# Interface variants of a minibinder against a polyketide cyclase family protein

The starting design is a 67-residue minibinder that lays two helices across the β-strands of its target, a Pseudomonadota protein of the polyketide cyclase / dehydrase and lipid transport family.

Target sequence: MTQRRITLIMPASAAEAFEAFHNHDIRRQWDTLLSAAGVEGGGNHPYIGAITFNQGRGWKRHFALRTRFVNYLPPKVAAAVLVEPAGWFHWWAASMRHRDLGNQTSELIYTFNVQLRPRWLGWLLDPLVQRIFEYETRQRFAAMAGYLRDRNDTQAS

Starting design: MSEEEYMEILRDMRIVARAMVKYGGTDKDNVLRHLNFFYGDLIDFETVKRGFERVIREDPDLEAVLG

Structure prediction before any mutation:
């Protein structure tokens, strides 16, 4: 089973990057891959036990995954797992970790895996789906980095 | 890896295990699978398994359910 890892340097502190991703009011400003996202029951931030939903755009708006946070320690780590299999998705988990590097920069490490059902189909297609998710996730983080860079430049002016 | 880093991983494993048991049920193998996903690249599967056994042994609530 292949696990995907994305490591990036963010032009912001760990606290700023963590907040930009996990505060849904901020996330909606930069995350153009989502049509809807939030915490079930309301609120802007997840917590351990919280269920969040994420809905894509266009044709992807028909695929919404419900995930539950099993670790949440701002600004260092957040981790979530799929609540229950949904549609073609058998299994999903991800973690996001942040480490300050100084000079308003931080390291972001995102690790995820996704598996399809039925498992014979997943055995054939899991690597492809994982590559597609990795590509989209890298685009999402590039967008977040752009937001953080622009925000910090504007505030410094 | 330093002892401090390992103990931090154990603390995280306990948090994740407690959340999974509270919300996801008491399948010990499923909890171990997720712990290996989260921590198996940082350490190794055998170390994750030993750490999980230690976390269960040292946490009465987890021991009662996963024992």
């Amino acid at each position: 089973m292949t696990q995907r890892r994305i490591t990036l340097i963010m032009p912001a502190s760990a606290a700023e990057a963590f907040e930009a991703f996990h505060n849904h009011d901020i996330r909606r400003q930069w995350d153009t891959l989502l049509s809807a996202a939030g915490v079930e029951g309301g609120g802007n931030h997840p917590y351990i036990g919280a269920i969040t939903f994420n809905q894509g755009r266009g044709w992807k708006r028909h695929f919404a995954l419900r995930t539950r946070f099993v670790n949440y320690l701002p600004p260092k780590v957040a981790a979530a797992v799929l609540v229950e299999p949904a549609g073609w998705f058998h299994w999903w988990a991800a973690s996001m970790r942040h480490r300050d590097l100084g000079n308003q920069t931080s390291e972001l490490i995102y690790t995820f895996n996704v598996q399809l059902r039925p498992r014979w189909l997943g055995w054939l297609l899991d690597p492809l789906v994982q590559r597609i998710f990795e590509y989209e996730t890298r685009q999402r983080f590039a967008a977040m980095a752009g937001y953080l860079r622009d925000r910090n430049d504007t505030q410094a002016s | 890896m330093s002892e401090e880093e390992y103990m931090e991983i154990l603390r995280d494993m306990r948090i994740v295990a407690r959340a999974m048991v509270k919300y996801g049920g008491t399948d010990k193998d499923n909890v171990l699978r997720h712990l290996n996903f989260f921590y198996g690249d940082l350490i190794d599967f055998e170390t994750v398994k030993r750490g999980f056994e230690r976390v269960i042994r040292e946490d009465p609530d987890l021991e009662a359910v996963l024992g």

Binder helix 1 runs past target V70 and N71, with its Y23 resting on target G49 and R68. Helix 2 sets R33, H34 and F37 against target W91, F38 against a patch around target A79, and D41 beside target Q3 and R5.

All structures and binding outcomes here are in silico predictions from a model of the interface, not measurements. Each candidate is made from, and compared with, the best design so far, called the reference. Swaps always refer to binder residues.

## F37M and G40S

Together, F37M and G40S are predicted to strengthen binding. M37 keeps the phenylalanine's contacts with target Q3, A93, A94 and F112 but gives up W91, T111 and N113. Where G40 has no stable partner, S40 hydrogen-bonds to target Q3 and R5, including a backbone bond to R5. These bonds may outweigh the lost packing, although neither swap is tested alone. This candidate becomes the reference.

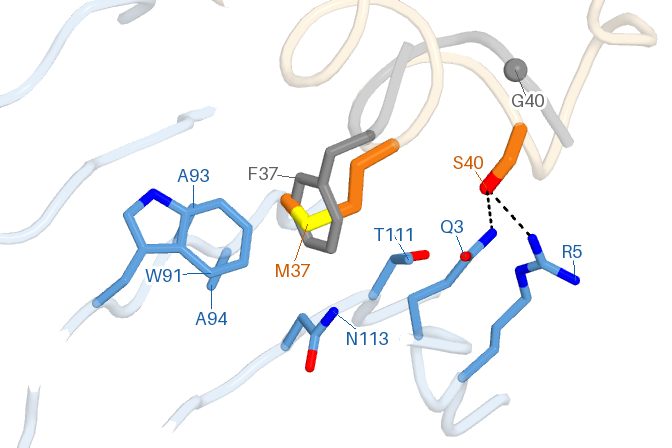
F37M and G40S, with old side chains in gray, new ones in orange and target residues, including Q3, R5 and A93, in blue. These views use one predicted model apiece and draw its polar contacts as dashes; the text counts only contacts that most of the models share.

## Y39R

Predicted affinity decreases sharply with Y39R. The tyrosine lies against target R97, so the swap brings two positive charges together, and repulsion is the likely cost. The backbone hydrogen bond from binder F38 to R97 also disappears.

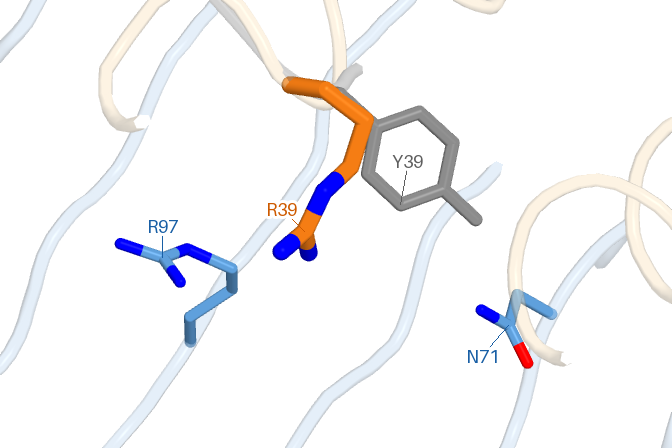
Y39R beside target N71 and R97.

## Y23H

Y23H comes out far behind in the prediction. Histidine still contacts target G49 and R68 and even adds a hydrogen bond to R68, so the local contacts do not readily explain the result. Farther away, binder S40 loses its bonds to target R5, which may contribute.

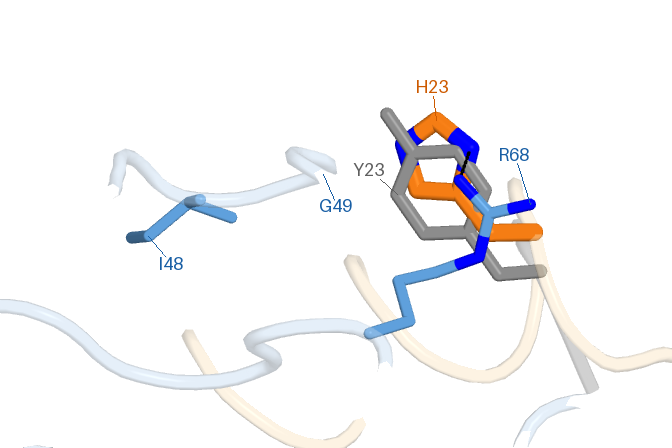
Y23H with target I48, G49 and R68.

## S40W

The S40W swap is predicted to be strongly deleterious. Tryptophan trades the serine's hydrogen bonds for packing against target Q3, R5 and T111, and the binder shifts on the target. The bulky ring seems a poor substitute for a small hydroxyl at this polar site.

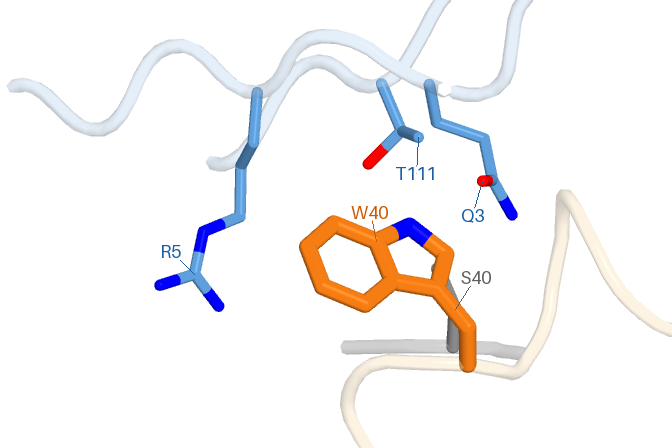
S40W near target Q3, R5 and T111.

## H34V and F38S

Predicted binding is reduced when H34V and F38S are combined. V34 still touches target W91 but cannot make the histidine's hydrogen bond. S38 bonds to target S95, giving up the phenyl ring's packing across V70, A79, A93 and A94. Either loss could matter.

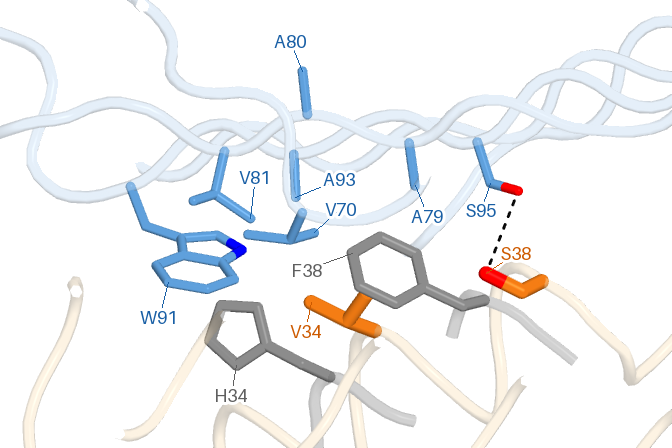
F38S and H34V among target residues including V70, A79, W91 and S95.

## Y23A

Y23A is predicted to weaken binding greatly. The model cannot place this candidate reliably, so its contacts are unknown. A methyl group is presumably too short to cover target G49 and R68 as the tyrosine ring does.

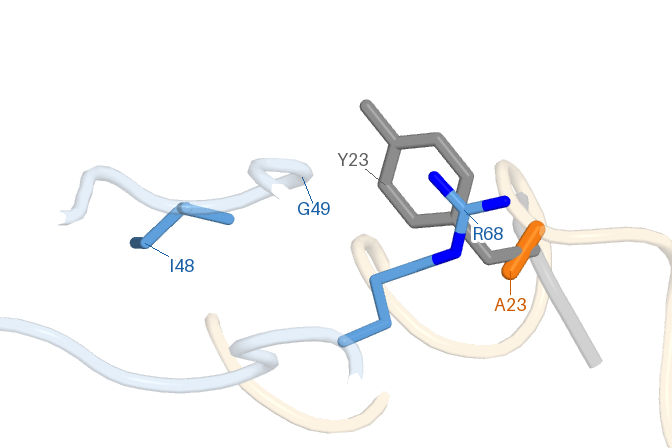
Y23A overlaid on the reference pose, with target I48, G49 and R68.

## H34L and D41Y

With H34L and D41Y, predicted affinity decreases steeply, and no dependable binding arrangement emerges. In the reference, H34 hydrogen-bonds to target W91 and D41 forms a salt bridge with target R97. Leucine lacks the polar atoms for the first and tyrosine the charge for the second, but their effects cannot be separated.

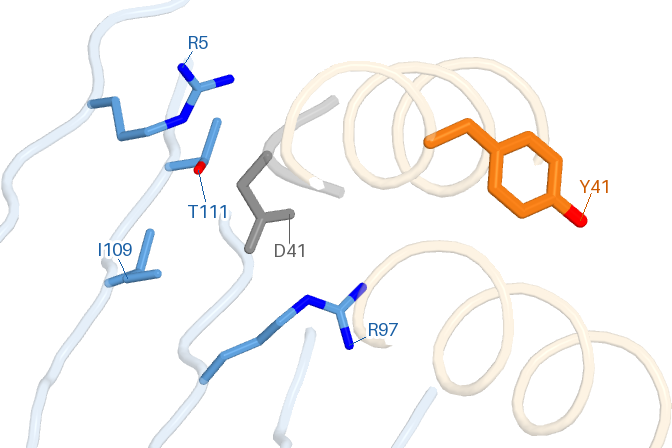
D41Y superimposed on the reference pose, near target R5, R97, I109 and T111.

## F38L

F38L is predicted to be highly deleterious. The phenylalanine spans target V70, A79, A93, A94 and S95, whereas with leucine the binder's placement becomes uncertain. Hydrophobicity alone appears insufficient on this patch of small side chains. Why the earlier pair containing F38S suffers less is unclear.

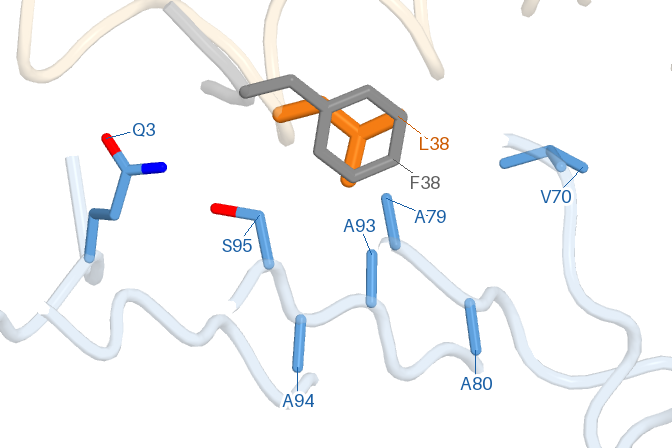
F38L with target residues including V70, A79, A93 and S95.

## D41I

Predicted binding is much reduced by D41I. Isoleucine preserves the packing against target R5 and I109 but forfeits the salt bridge to R97, and binder S40 loses its backbone bond to R5. Added nonpolar contacts elsewhere do not compensate, suggesting that negative charge matters between these arginines.

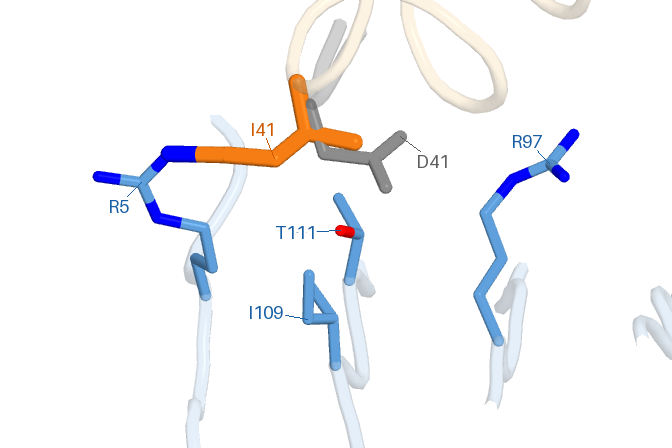
D41I beside target R5, R97, I109 and T111.

## S40E

The S40E candidate falls far behind in the prediction. Glutamate might be expected to pair with target R5, yet it only rests against Q3, and the serine's hydrogen bonds are gone. Fit and bonding geometry probably count for more here than complementary charge.

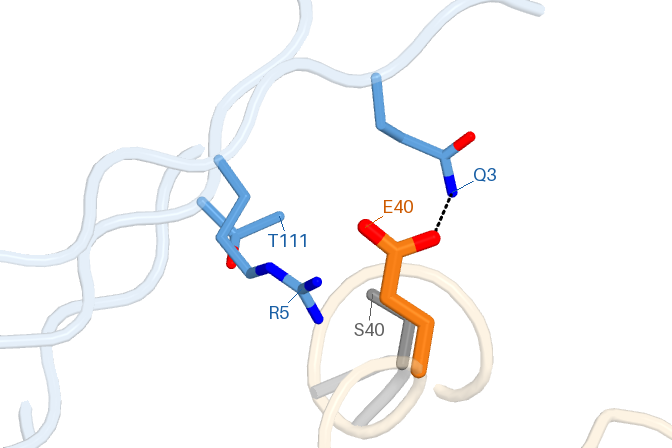
S40E with target Q3, R5 and T111.

## V16T

V16T is predicted to be beneficial. Valine simply lies against target N71, while threonine hydrogen-bonds to it, and no other contact changes. A hydroxyl on a side chain of nearly the same shape plausibly satisfies the amide without disturbing its surroundings. The swap joins F37M and G40S in the reference.

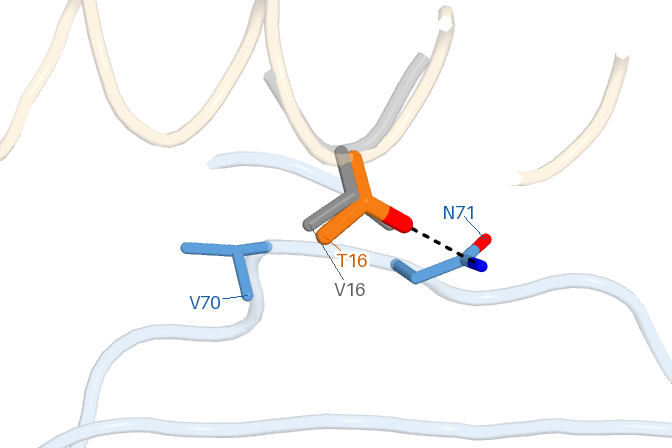
V16T next to target V70 and N71.

## H34R and M37V

Predicted affinity increases with H34R and M37V. R34 loses the histidine's hydrogen bond to target W91 but lies against both W91 and V81. V37 keeps target A93 and F112 and exchanges Q3 and A94 for W91 and T111. Binder N30 now bonds to target W91, and binder R33 to target Q115. The gain may reflect this joint rearrangement around the tryptophan, and both swaps are carried forward.

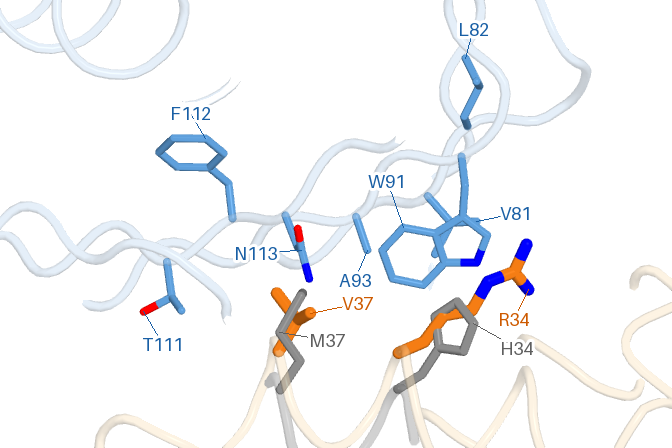
M37V and H34R among target residues including V81, W91, A93 and T111.

## D12Y and R33W

Combining D12Y with R33W is predicted to weaken binding markedly. Y12 contacts target L73 in place of the aspartate's hydrogen bond to N71. W33 stays against target W91 but loses the arginine's bond to Q115. Each aromatic ring thus removes a polar link, and either could account for the decline.

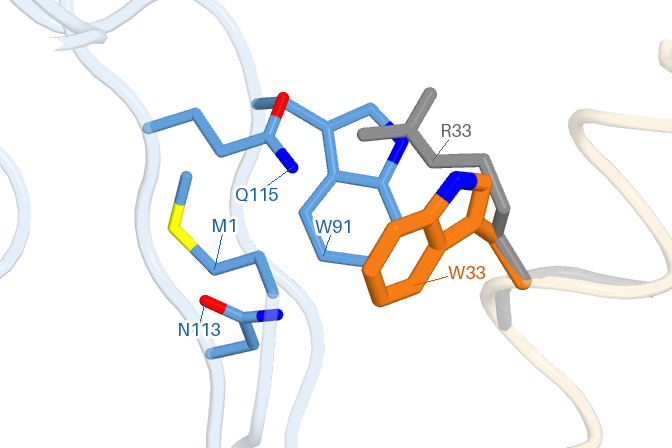
R33W with target M1, W91, N113 and Q115.

## N30I and F38Y

N30I with F38Y comes out behind in the prediction. I30 loses the hydrogen bond to target W91 and finds no lasting contact. Y38 retains most of the phenylalanine's packing and bonds to the backbone of target A80, but leaves V81. The new bond apparently fails to offset the losses, though F38Y alone remains untested.

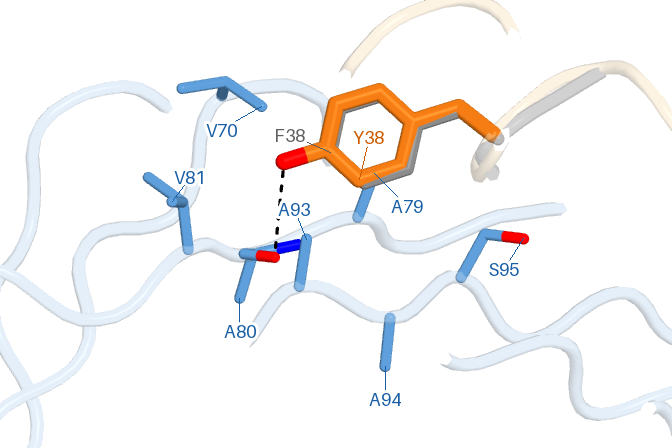
F38Y near target residues including V70, A79, A80 and V81.

## N36L

N36L is predicted to be roughly neutral. The asparagine only grazes target Q3. With leucine there is a backbone hydrogen bond to Q3, which binder F45 also touches. The side chain at 36 seems peripheral, and the reference keeps N36.

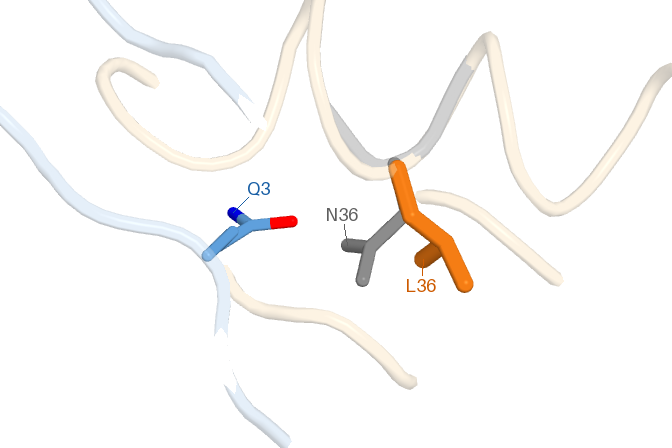
N36L beside target Q3.

## D12Y and R34Y

Predicted binding is greatly reduced by D12Y with R34Y. Y12 replaces the aspartate's bond to target N71 with a backbone bond and contacts L73 and V77. Y34 keeps target V81 and W91, adding A93 and a hydrogen bond to W91. These gains do not explain the outcome. Losses nearby may: binder T16 no longer packs against target N71, nor binder F38 against V81, and binder S40 loses its bond to Q3.

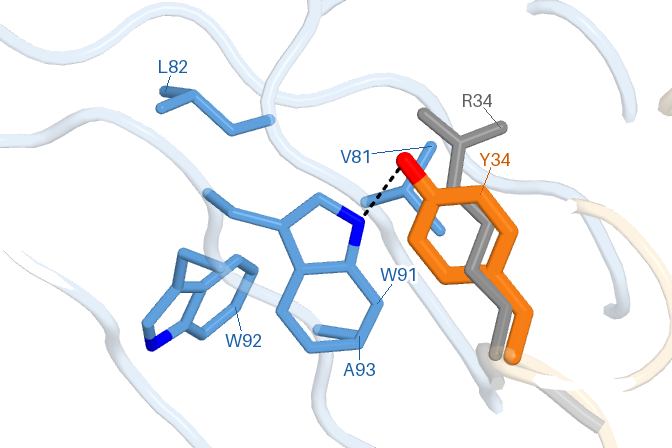
R34Y with target V81, L82, W91, W92 and A93.

## D12N and S40G

The pairing of D12N and S40G is predicted to be severely deleterious. N12 preserves the hydrogen bond to target N71, whereas G40 loses the serine's bonds to target Q3 and R5 and merely brushes Q3. That points toward position 40, although removing the charge at 12 may also contribute.

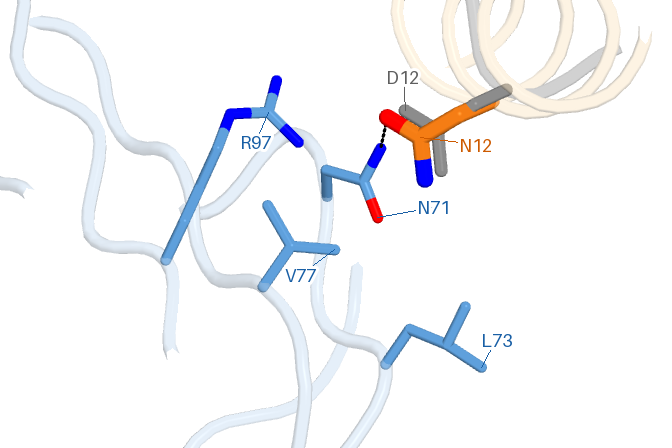
D12N near target N71, L73, V77 and R97.

## Y23D and S40Q

Y23D with S40Q comes out far behind in the prediction, without a trustworthy model of the complex. The swaps remove the ring that covers target G49 and R68 and the serine that bonds to target Q3 and R5. The single swaps at these positions suggest that both changes could be costly.

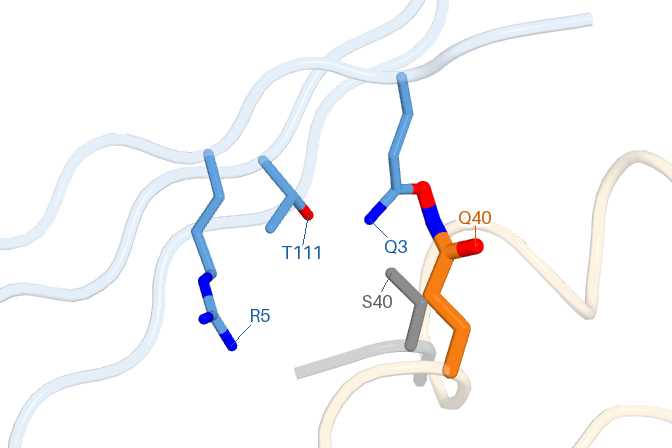
S40Q with target Q3, R5 and T111.

## The design with V16T, H34R, F37V and G40S

The best design overall is the reference established by H34R and M37V. It carries V16T, H34R, F37V and G40S relative to the start, its predicted binding is greatly improved over that design, and its interface is modelled with confidence.

Final design: MSEEEYMEILRDMRITARAMVKYGGTDKDNVLRRLNVFYSDLIDFETVKRGFERVIREDPDLEAVLG

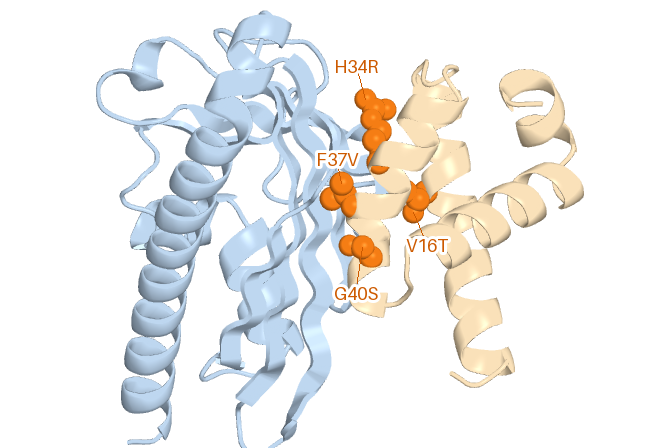
The whole final complex, with the target pale blue, the binder pale orange and side chains that differ from the start as orange spheres.

## What the predictions favor

The predictions favor a binder that covers the target's strands with a few well-fitted hydrophobic groups bordered by polar contacts. Single swaps support three aromatic residues: Y23 on target G49 and R68, F38 over the target patch of V70, A79 and A93, and Y39 against target R97. They also support small hydroxyl side chains at binder positions 16 and 40, threonine for target N71 and serine for target Q3 and R5, along with aspartate at 41 to pair with target R97.

Evidence from paired swaps is less direct. It favors binder R34 and V37 together around target W91, and keeping the hydrogen bonds from binder D12, N30 and R33 to target N71, W91 and Q115, respectively.

The predictions argue against shrinking the side chains at 23 or 38, placing positive charge at 39, putting a longer or bulkier residue at 40, and removing the charge at 41. Extra packing bought at the cost of an existing hydrogen bond or salt bridge usually lowers predicted affinity.